Engineer: The target is a DUF2867 domain-containing protein from the bacterium Actinosynnema sp. ALI-1.44, possibly one domain of a longer chain. The binder is a 91-residue minibinder.
Target sequence: MGLLDVVDYQDSYVVIGSPGLRAGRSADALAALAFGSVPRLRGVVAALQRCVLRLRLDASSSAPLSGWKRLRDEPDEAVYGVDGTLLVLRLVVSATAAKIQVSTLVRFDKPAGRLLWAVAGPVHRVVARVVLHRGIDAARRENTRPA
Starting binder: MLKKLKYDAADFTFEEVIKDATELLEAYAERERRKAEEESKKKGGKFTYDAVFMFVNERPKNKDGEIEYDVEFYDEDNNQIDVDELLALRQ

The predicted pose of the binder on its target:
């Protein structure tokens, strides 16, 4: 797992869904569906990550989060990461048949990174909730589409 | 309405908070699943229930230097679930 050696901040969202919500998707596919459902928000967040958090985004990456690297891609677990000079972020998506957990881990490498996260953290939590909700809605719509 | 369930880091690790809060959320989801099953029997169709989620974070240390964890619970419509309702299901 692409975890951090030091975790200065962490949070988790846990989704308990009907048994069919996942519909056989990998953890990476679930993340792609969620972020794919909010393309404008995804773009705005990437810009803030680059300009405010000074994160080093990889324009060539195909990960569901714009500019993040895909560090692990297993059926039940996907790990994404992005590094900056001030702080380092990891997003972990884990999934079973009826439970999806999305965890955010942060390491502060400079005092300025901790200060920036004091502001960015609350925004992240709101954005994460919006993305999660839209992803659940998107999964339901895809699951009920006629073949 | 009680919006946040608080855990003291002196008593709970982060993993223990996740486990305890997940159990509360699963009980709520099971109740919602049973409601959906009953409605499906009346109207016909698949058993479904609302997907629900919770939020857990590591709060900044309080003035005594202690870490507290907050858990918030939301239904599929992004309406906050009353923590007292969840605790009542645990009995």
């Amino acid at each position: 797992m692409g975890l951090l050696d030091v975790v200065d901040y962490q949070d988790s969202y846990v989704v308990i869904g009907s048994p069919g919500l996942r519909a056989g998707r990998s953890a990476d596919a679930l993340a792609a569906l969620a972020f794919g459902s909010v393309p404008r928000l995804r773009g705005v967040v990437a810009a803030l990550q680059r300009c405010v958090l000074r994160l080093r985004l990889d324009a060539s990456s195909s990960a569901p989060l714009s500019g993040w690297k895909r560090l692990r891609d297993e059926p039940d677990e996907a790990v994404y990461g992005v590094d900056g000079t001030l702080l380092v972020l990891r997003l972990v998506v884990s999934a079973t048949a009826a439970k999806i957990q999305v965890s955010t881990l942060v390491r502060f490498d400079k005092p300025a990174g901790r200060l920036l996260w004091a502001v960015a953290g609350p925004v992240h939590r709101v954005v994460a909730r919006v993305v999660l909700h839209r992803g659940i809605d998107a999964a339901r719509r895809e699951n009920t589409r006629p073949a | 309405m009680l919006k946040k369930l608080k855990y003291d880091a002196a008593d709970f690790t982060f993993e223990e908070v996740i486990k305890d809060a997940t159990e509360l959320l699963e009980a709520y989801a099971e109740r919602e699943r049973r409601k959906a099953e009953e409605e499906s029997k009346k109207k016909g169709g698949k058993f479904t229930y609302d997907a629900v989620f919770m939020f857990v974070n590591e709060r900044p240390k309080n003035k005594d230097g202690e870490i507290e964890y907050d858990v918030e619970f939301y239904d599929e419509d992004n309406n906050q679930i009353d923590v007292d309702e969840l605790l009542a299901l645990r009995q």
Where on the target does it sit?

Analyst: Along a strand running from the target's D8 to G17, and against a nearby helix. The strand is polar towards Q10 and S12 and greasy at V14, V15 and I16. The helix offers L132, H133 and I136, with positive charge from R125, R129 and R140. The binder's second strand pairs with the target's strand through backbone hydrogen bonds, while its first helix reaches Q10 and I16. All structures and binding outcomes discussed here are computed predictions; nothing has been measured in a laboratory.

Engineer: Step one is Y49F/V56Y. Binder Y49 packs against target S18, and V56 gives a backbone hydrogen bond to S12. What is the expected affinity change?

Analyst: None to speak of, so the working design stays as it was. F49 only grazes the target's G17 and S18. Y56 packs on Y9, D11 and R125, but its listed bond to S12 goes, as do F53's contact with V15 and F55's with D11. The new aromatic contacts may simply offset those losses.

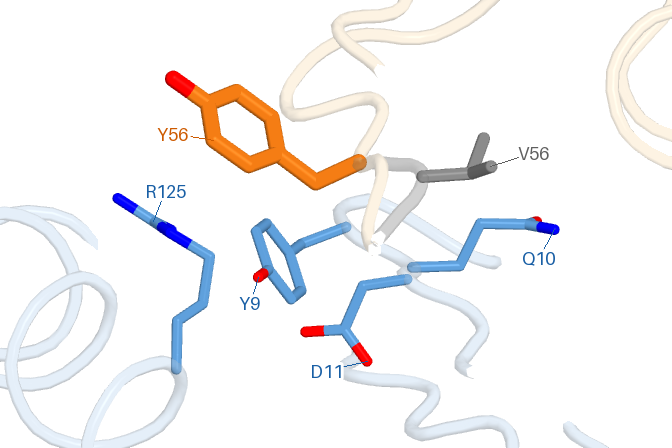
Close-up of V56Y with the old side chain gray, the new one orange and the target's Y9, Q10, D11 and R125 blue, the old binder laid onto the new pose. In every panel, a dashed line is a polar contact in that particular model; the text goes by what most predictions agree on, which may be fewer bonds.

Engineer: Next, E58L/N78A. E58 pairs with target Q10 through its backbone; N78 packs on and hydrogen-bonds to R129. Is it correct to say this variant outperforms the working design?

Analyst: Incorrect; predicted performance is on par, and the edits are not kept. L58 keeps the backbone bond and packs on the target's Y9 and Q10. A78 has no steady contact, as expected of a small side chain that cannot hydrogen-bond. Gains by neighbours, including V52 on I16, may compensate.

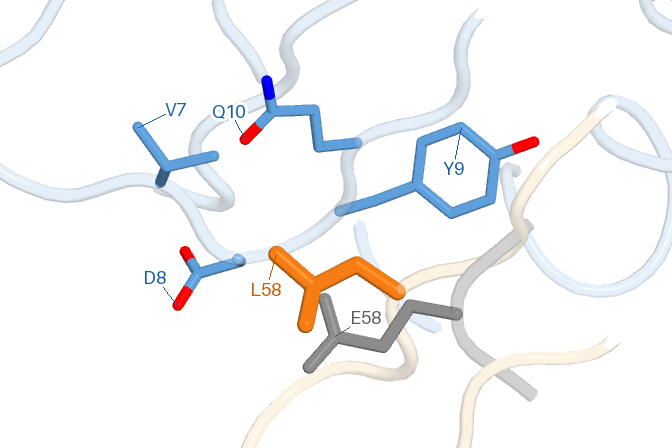
Close-up of E58L, with the target's V7, D8, Y9 and Q10.

Engineer: Then V52Q/F53H. V52 has a backbone bond to target I16; F53 packs on V15, R129, L132 and H133. Would this raise or lower binding?

Analyst: Neither; the model expects it to leave binding unchanged, and the working design stands. Q52 keeps the backbone bond. H53 still packs on the target's V15 and L132 but loses R129 and H133. Histidine is also aromatic, which may help it stand in for phenylalanine here.

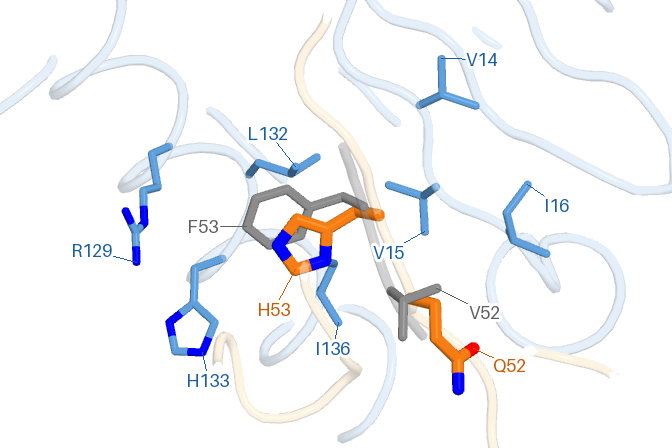
Close-up of F53H and V52Q, with the target's V14, V15, I16, R129, L132, H133 and I136.

Engineer: What's the verdict on A51L/V56L? A51 packs on target I136, and V56 has that backbone bond to S12.

Analyst: Neutral. Predicted binding is unchanged, so neither edit is carried forward. L51 only brushes the target's V15 and I16, and L56 only brushes D11. The backbone bonds from positions 56 and 58 to S12 and Q10 disappear. The contacts don't explain why that costs nothing.

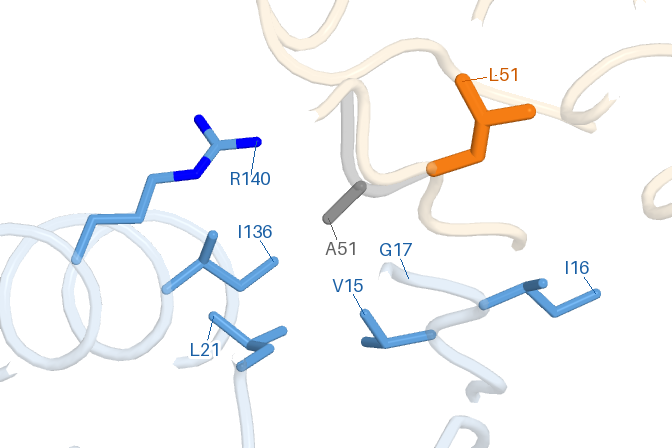
Close-up of A51L, with the target's V15, I16, G17, L21, I136 and R140.

Engineer: Step five is A51G/E72S. A51 packs on target I136, while E72 has no steady contact. What affinity change is expected?

Analyst: An increase, so the predictions make this the new working design. G51 forms a backbone bond to the target's I16. Next to it, D50 packs on G17 and its backbone bonds to R140. Glycine's small size may let the loop come closer. S72 still touches nothing, but the edits came together, so its share is unknown.

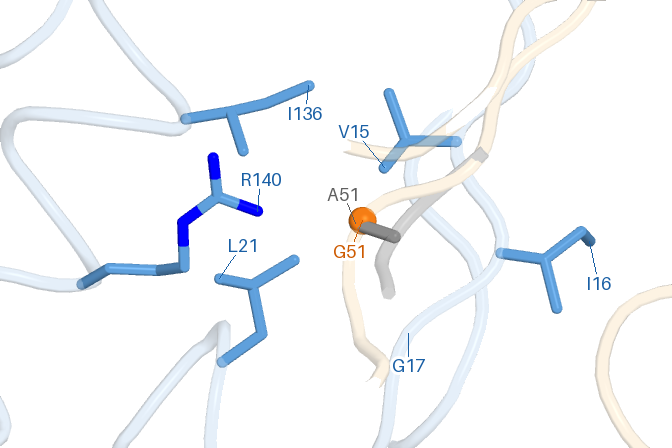
Close-up of A51G, with the target's V15, I16, G17, L21, I136 and R140.

Engineer: On top of that, T48I/P60V. Neither old residue has a steady target contact. Is it correct that this variant outperforms the working design?

Analyst: Correct; it is predicted to bind better, and both edits are carried forward. I48 and V60 don't touch the target either, but the pose shifts. F53 now makes the backbone bond to the target's I16, in place of G51. V52 gains I136 and M54 gains L132, while D50 loses G17 and S18. Valine, unlike proline, suits a regular strand, so the effect may be indirect; the contacts alone don't settle it.

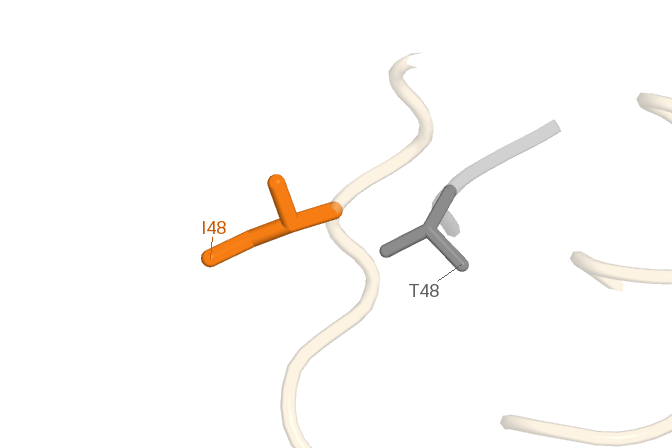
Close-up of T48I, the old binder laid onto the new pose, with no target residue close enough to be drawn.

Engineer: Now E26K/F53R. E26 packs on target I16, and F53 has its backbone bond to the same residue. Raise binding, or lower it?

Analyst: Lower it, most likely; the working design is retained. K26 merely grazes the target's I16, and R53 grazes V14 and V15 without the backbone bond. M54 also loses L132. Two added positive charges probably suit neither these greasy residues nor the arginines nearby, though the pair can't be separated.

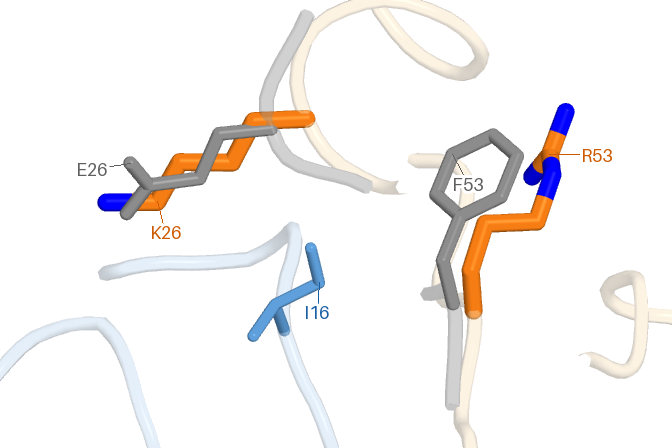
Close-up of F53R and E26K, with the target's I16.

Engineer: What's the verdict on R34K/K43E? Both old residues sit on the first helix, without steady target contacts.

Analyst: Neutral: predicted binding is unchanged, and the edits are dropped. K34 and E43 make no steady contact either. R34K preserves charge and K43E reverses it, but both probably lie too far from the target to matter.

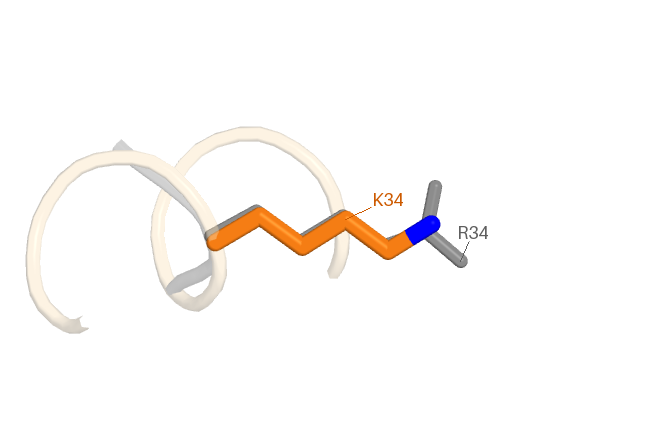
Close-up of R34K, with no target residue close enough to be drawn.

Engineer: Step nine, L25F/F55W. L25 packs on target I16. F55 has a backbone bond to V14 and packs on V14 and I16. What is the expected affinity change?

Analyst: A large decrease, so the working design is untouched. F25 has no steady contact. W55 keeps the bond and packing at the target's V14 but loses I16, and F14 loses S12. A new salt bridge from E76 to R140 doesn't rescue the prediction. Two larger aromatics may crowd the space around I16; which does more harm is unknown.

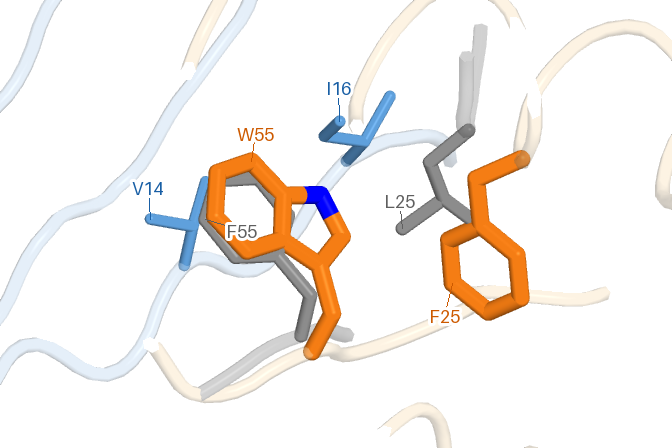
Close-up of F55W and L25F, with the target's V14 and I16.

Engineer: And F14Y/A88K? F14 packs on target Q10 and S12; A88 has no steady contact. Does this variant outperform the working design?

Analyst: Incorrect; the two are predicted to be on par, and nothing is carried forward. Y14 keeps its packing and adds hydrogen bonds to the target's S12, Q101 and S103. K88 remains out of contact. The hydroxyl's new bonds may only repay what it gives up by leaving water.

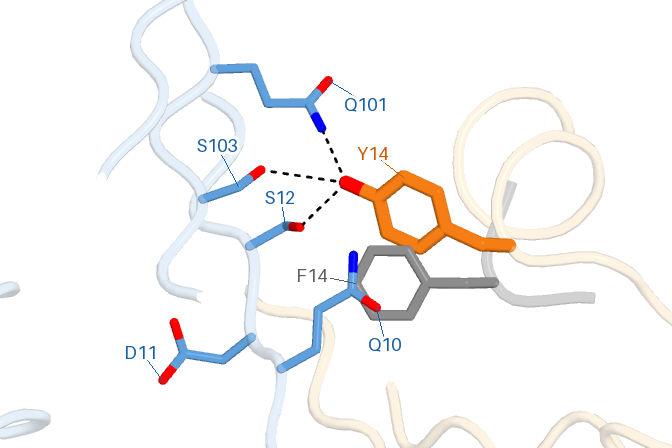
Close-up of F14Y, with the target's Q10, D11, S12, Q101 and S103.

Engineer: Next, F55L/N78Y. F55 pairs with target V14 and packs on V14 and I16. N78 packs on H133 and hydrogen-bonds to R129 and H133. Would this raise or lower binding?

Analyst: Neither; no predicted change, and the working design continues. L55 keeps its bond and packing at the target's V14 but loses I16. Y78 still packs on H133 and exchanges the old hydrogen bonds for one to D137. Leucine probably suffices at 55 because it is still greasy.

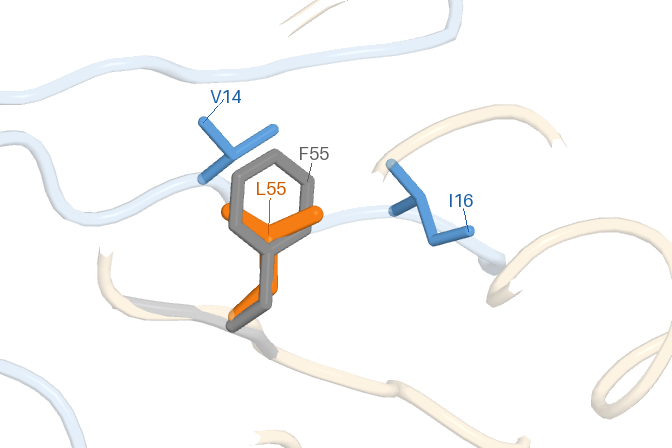
Close-up of F55L, with the target's V14 and I16.

Engineer: The verdict on M54Y/N57V? M54 packs on target V15, L132 and H133; N57 has a backbone bond to S12.

Analyst: Neutral. Binding is predicted to hold level, and the edits are set aside. Y54 packs on the target's Y13, V15 and L132 and hydrogen-bonds to R129, but loses H133. V57 keeps the backbone bond. N78 loses its side-chain bonds to R129 and H133, which may cancel the tyrosine's gain.

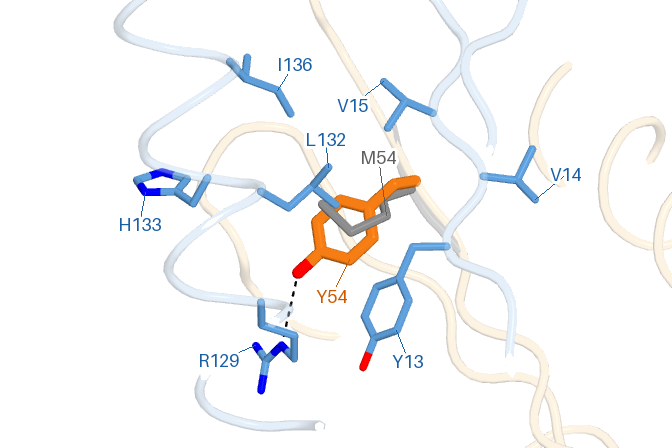
Close-up of M54Y, with the target's Y13, V14, V15, R129, L132, H133 and I136.

Engineer: Step thirteen is L25F/E26I. Both old residues pack on target I16. What affinity change is expected?

Analyst: A large decrease; the working design remains. F25 does pack on the target's I16 this time, while I26 makes no steady contact. So contact alone doesn't redeem phenylalanine at 25. Its bulk may fit poorly, but I26 could share the blame.

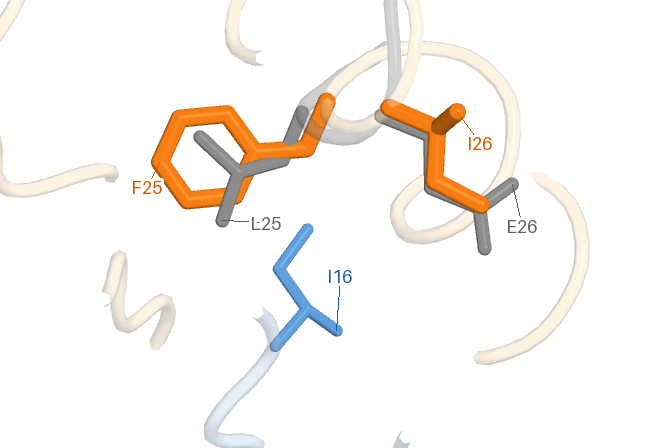
Close-up of L25F and E26I, with the target's I16.

Engineer: Then F53L/R59V. F53 has its backbone bond to target I16. R59's side chain bonds to the backbone of D8, and R59 also packs on and backbone-bonds to Q10. Does this variant outperform the working design?

Analyst: Incorrect; it is predicted to be far weaker and is not adopted. L53 keeps the backbone bond. V59 keeps both Q10 contacts but cannot replace the side-chain bond to the target's D8, and E58 loses Y9. Losing the aromatic ring at 53 may also matter; the pair leaves that open.

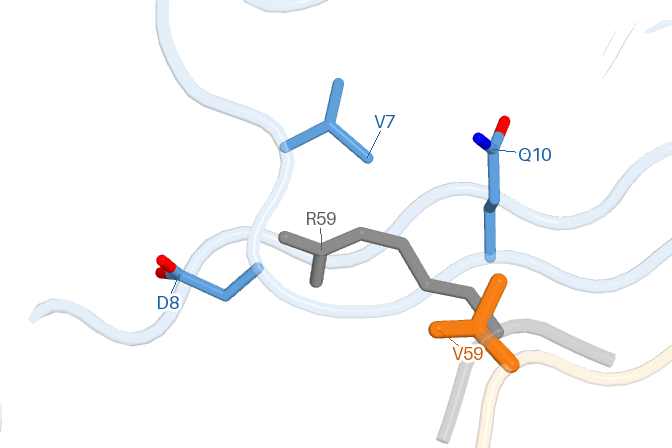
Close-up of R59V, with the target's V7, D8 and Q10.

Engineer: Now G51Q/N57Y. G51 lightly touches target I16, G17, S18 and R140; N57 has its backbone bond to S12. Raise or lower?

Analyst: Lower it, most likely, and by a lot; the working design stays. Q51 has the same light touches. Y57 keeps the backbone bond, hydrogen-bonds to the target's Q10 and packs on Q10, D11 and S12. Yet F14 loses S12 and R59 loses its packing on Q10. The tyrosine's bulk may disturb its neighbours, though Q51 may contribute.

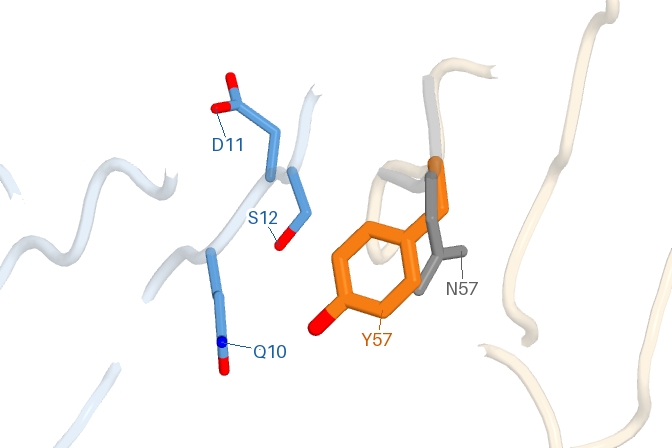
Close-up of N57Y, with the target's Q10, D11 and S12.

Engineer: What's the verdict on E26L/R59K? E26 packs on target I16. R59 has its D8 and Q10 contacts.

Analyst: Neutral, with predicted binding unchanged and no edit kept. L26 still packs on the target's I16. K59 keeps the backbone bond to Q10 but loses the packing there and the bond to D8. That bond therefore looks dispensable here, perhaps because lysine preserves the positive charge.

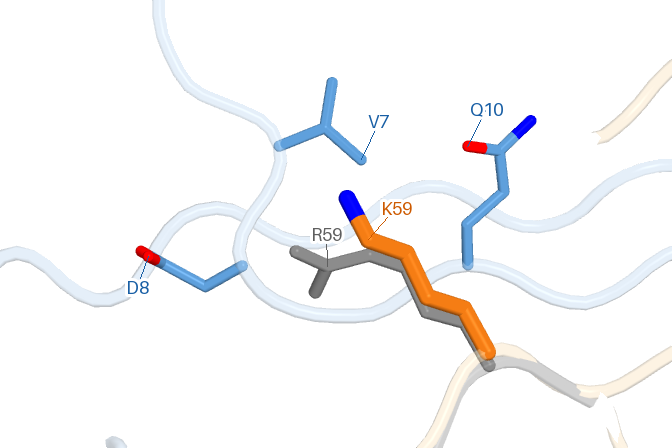
Close-up of R59K, with the target's V7, D8 and Q10.

Engineer: Step seventeen, L25I/M54L. L25 packs on target I16; M54 packs on V15, L132 and H133. What is the expected change?

Analyst: None to speak of, so the working design is kept. I25 still packs on the target's I16. L54 packs on Y13, R129 and L132 instead, and E26 loses I16. Both replacements are greasy and similar in size to the originals, which probably explains the tolerance.

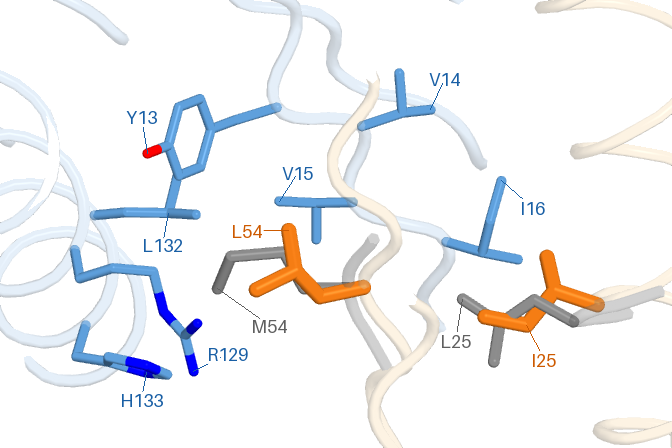
Close-up of M54L and L25I, with the target's Y13, V14, V15, I16, R129, L132 and H133.

Engineer: That was the last step. Which design is best overall?

Analyst: The one from step six, carrying T48I, A51G, P60V and E72S. It is predicted to bind far better than the start.
Final design: MLKKLKYDAADFTFEEVIKDATELLEAYAERERRKAEEESKKKGGKFIYDGVFMFVNERVKNKDGEIEYDVSFYDEDNNQIDVDELLALRQ

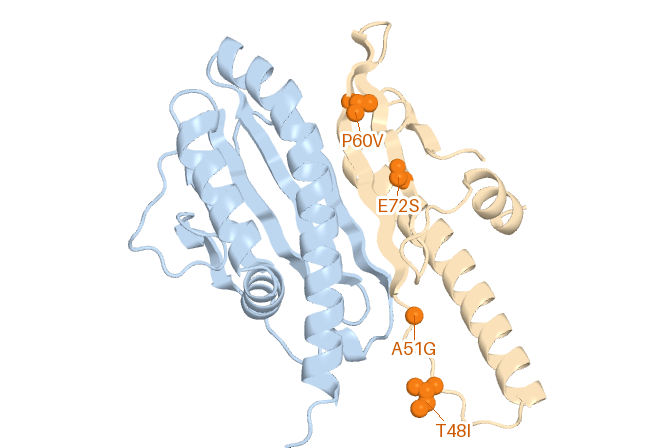
The whole final complex, target pale blue and binder pale orange, with the side chains that differ from the start as orange spheres.

Engineer: So what does this target want from a binder?

Analyst: Above all, the predictions favor a strand that pairs with the target's own. In the final model, binder F53, F55, N57 and R59 make backbone bonds to target I16, V14, S12 and Q10. At the start, V52, M54, V56 and E58 did that job, one residue earlier.

Around target I16, they favor leucine or isoleucine at 25. Phenylalanine there appears in two far weaker pairs, though never alone. Position 54 should be greasy: methionine, leucine and tyrosine all hold up against the target's helix. At 55, phenylalanine or leucine serves, while tryptophan is doubtful.

Keep an aromatic at 53. Histidine held level in the earlier pose, whereas arginine and leucine came with losses, each alongside another edit. Glycine is the favored choice at 51, and bulk at 57 is a risk, since valine is tolerated but tyrosine came with a large loss. Keep position 59 positively charged: lysine is tolerated, while valine is suspect.

Extra hydrogen bonds are no guarantee, as F14Y and N57Y show. Nor should residues out of contact be ignored: T48I/P60V touches nothing on the target, yet comes with a shifted pose and better predicted binding.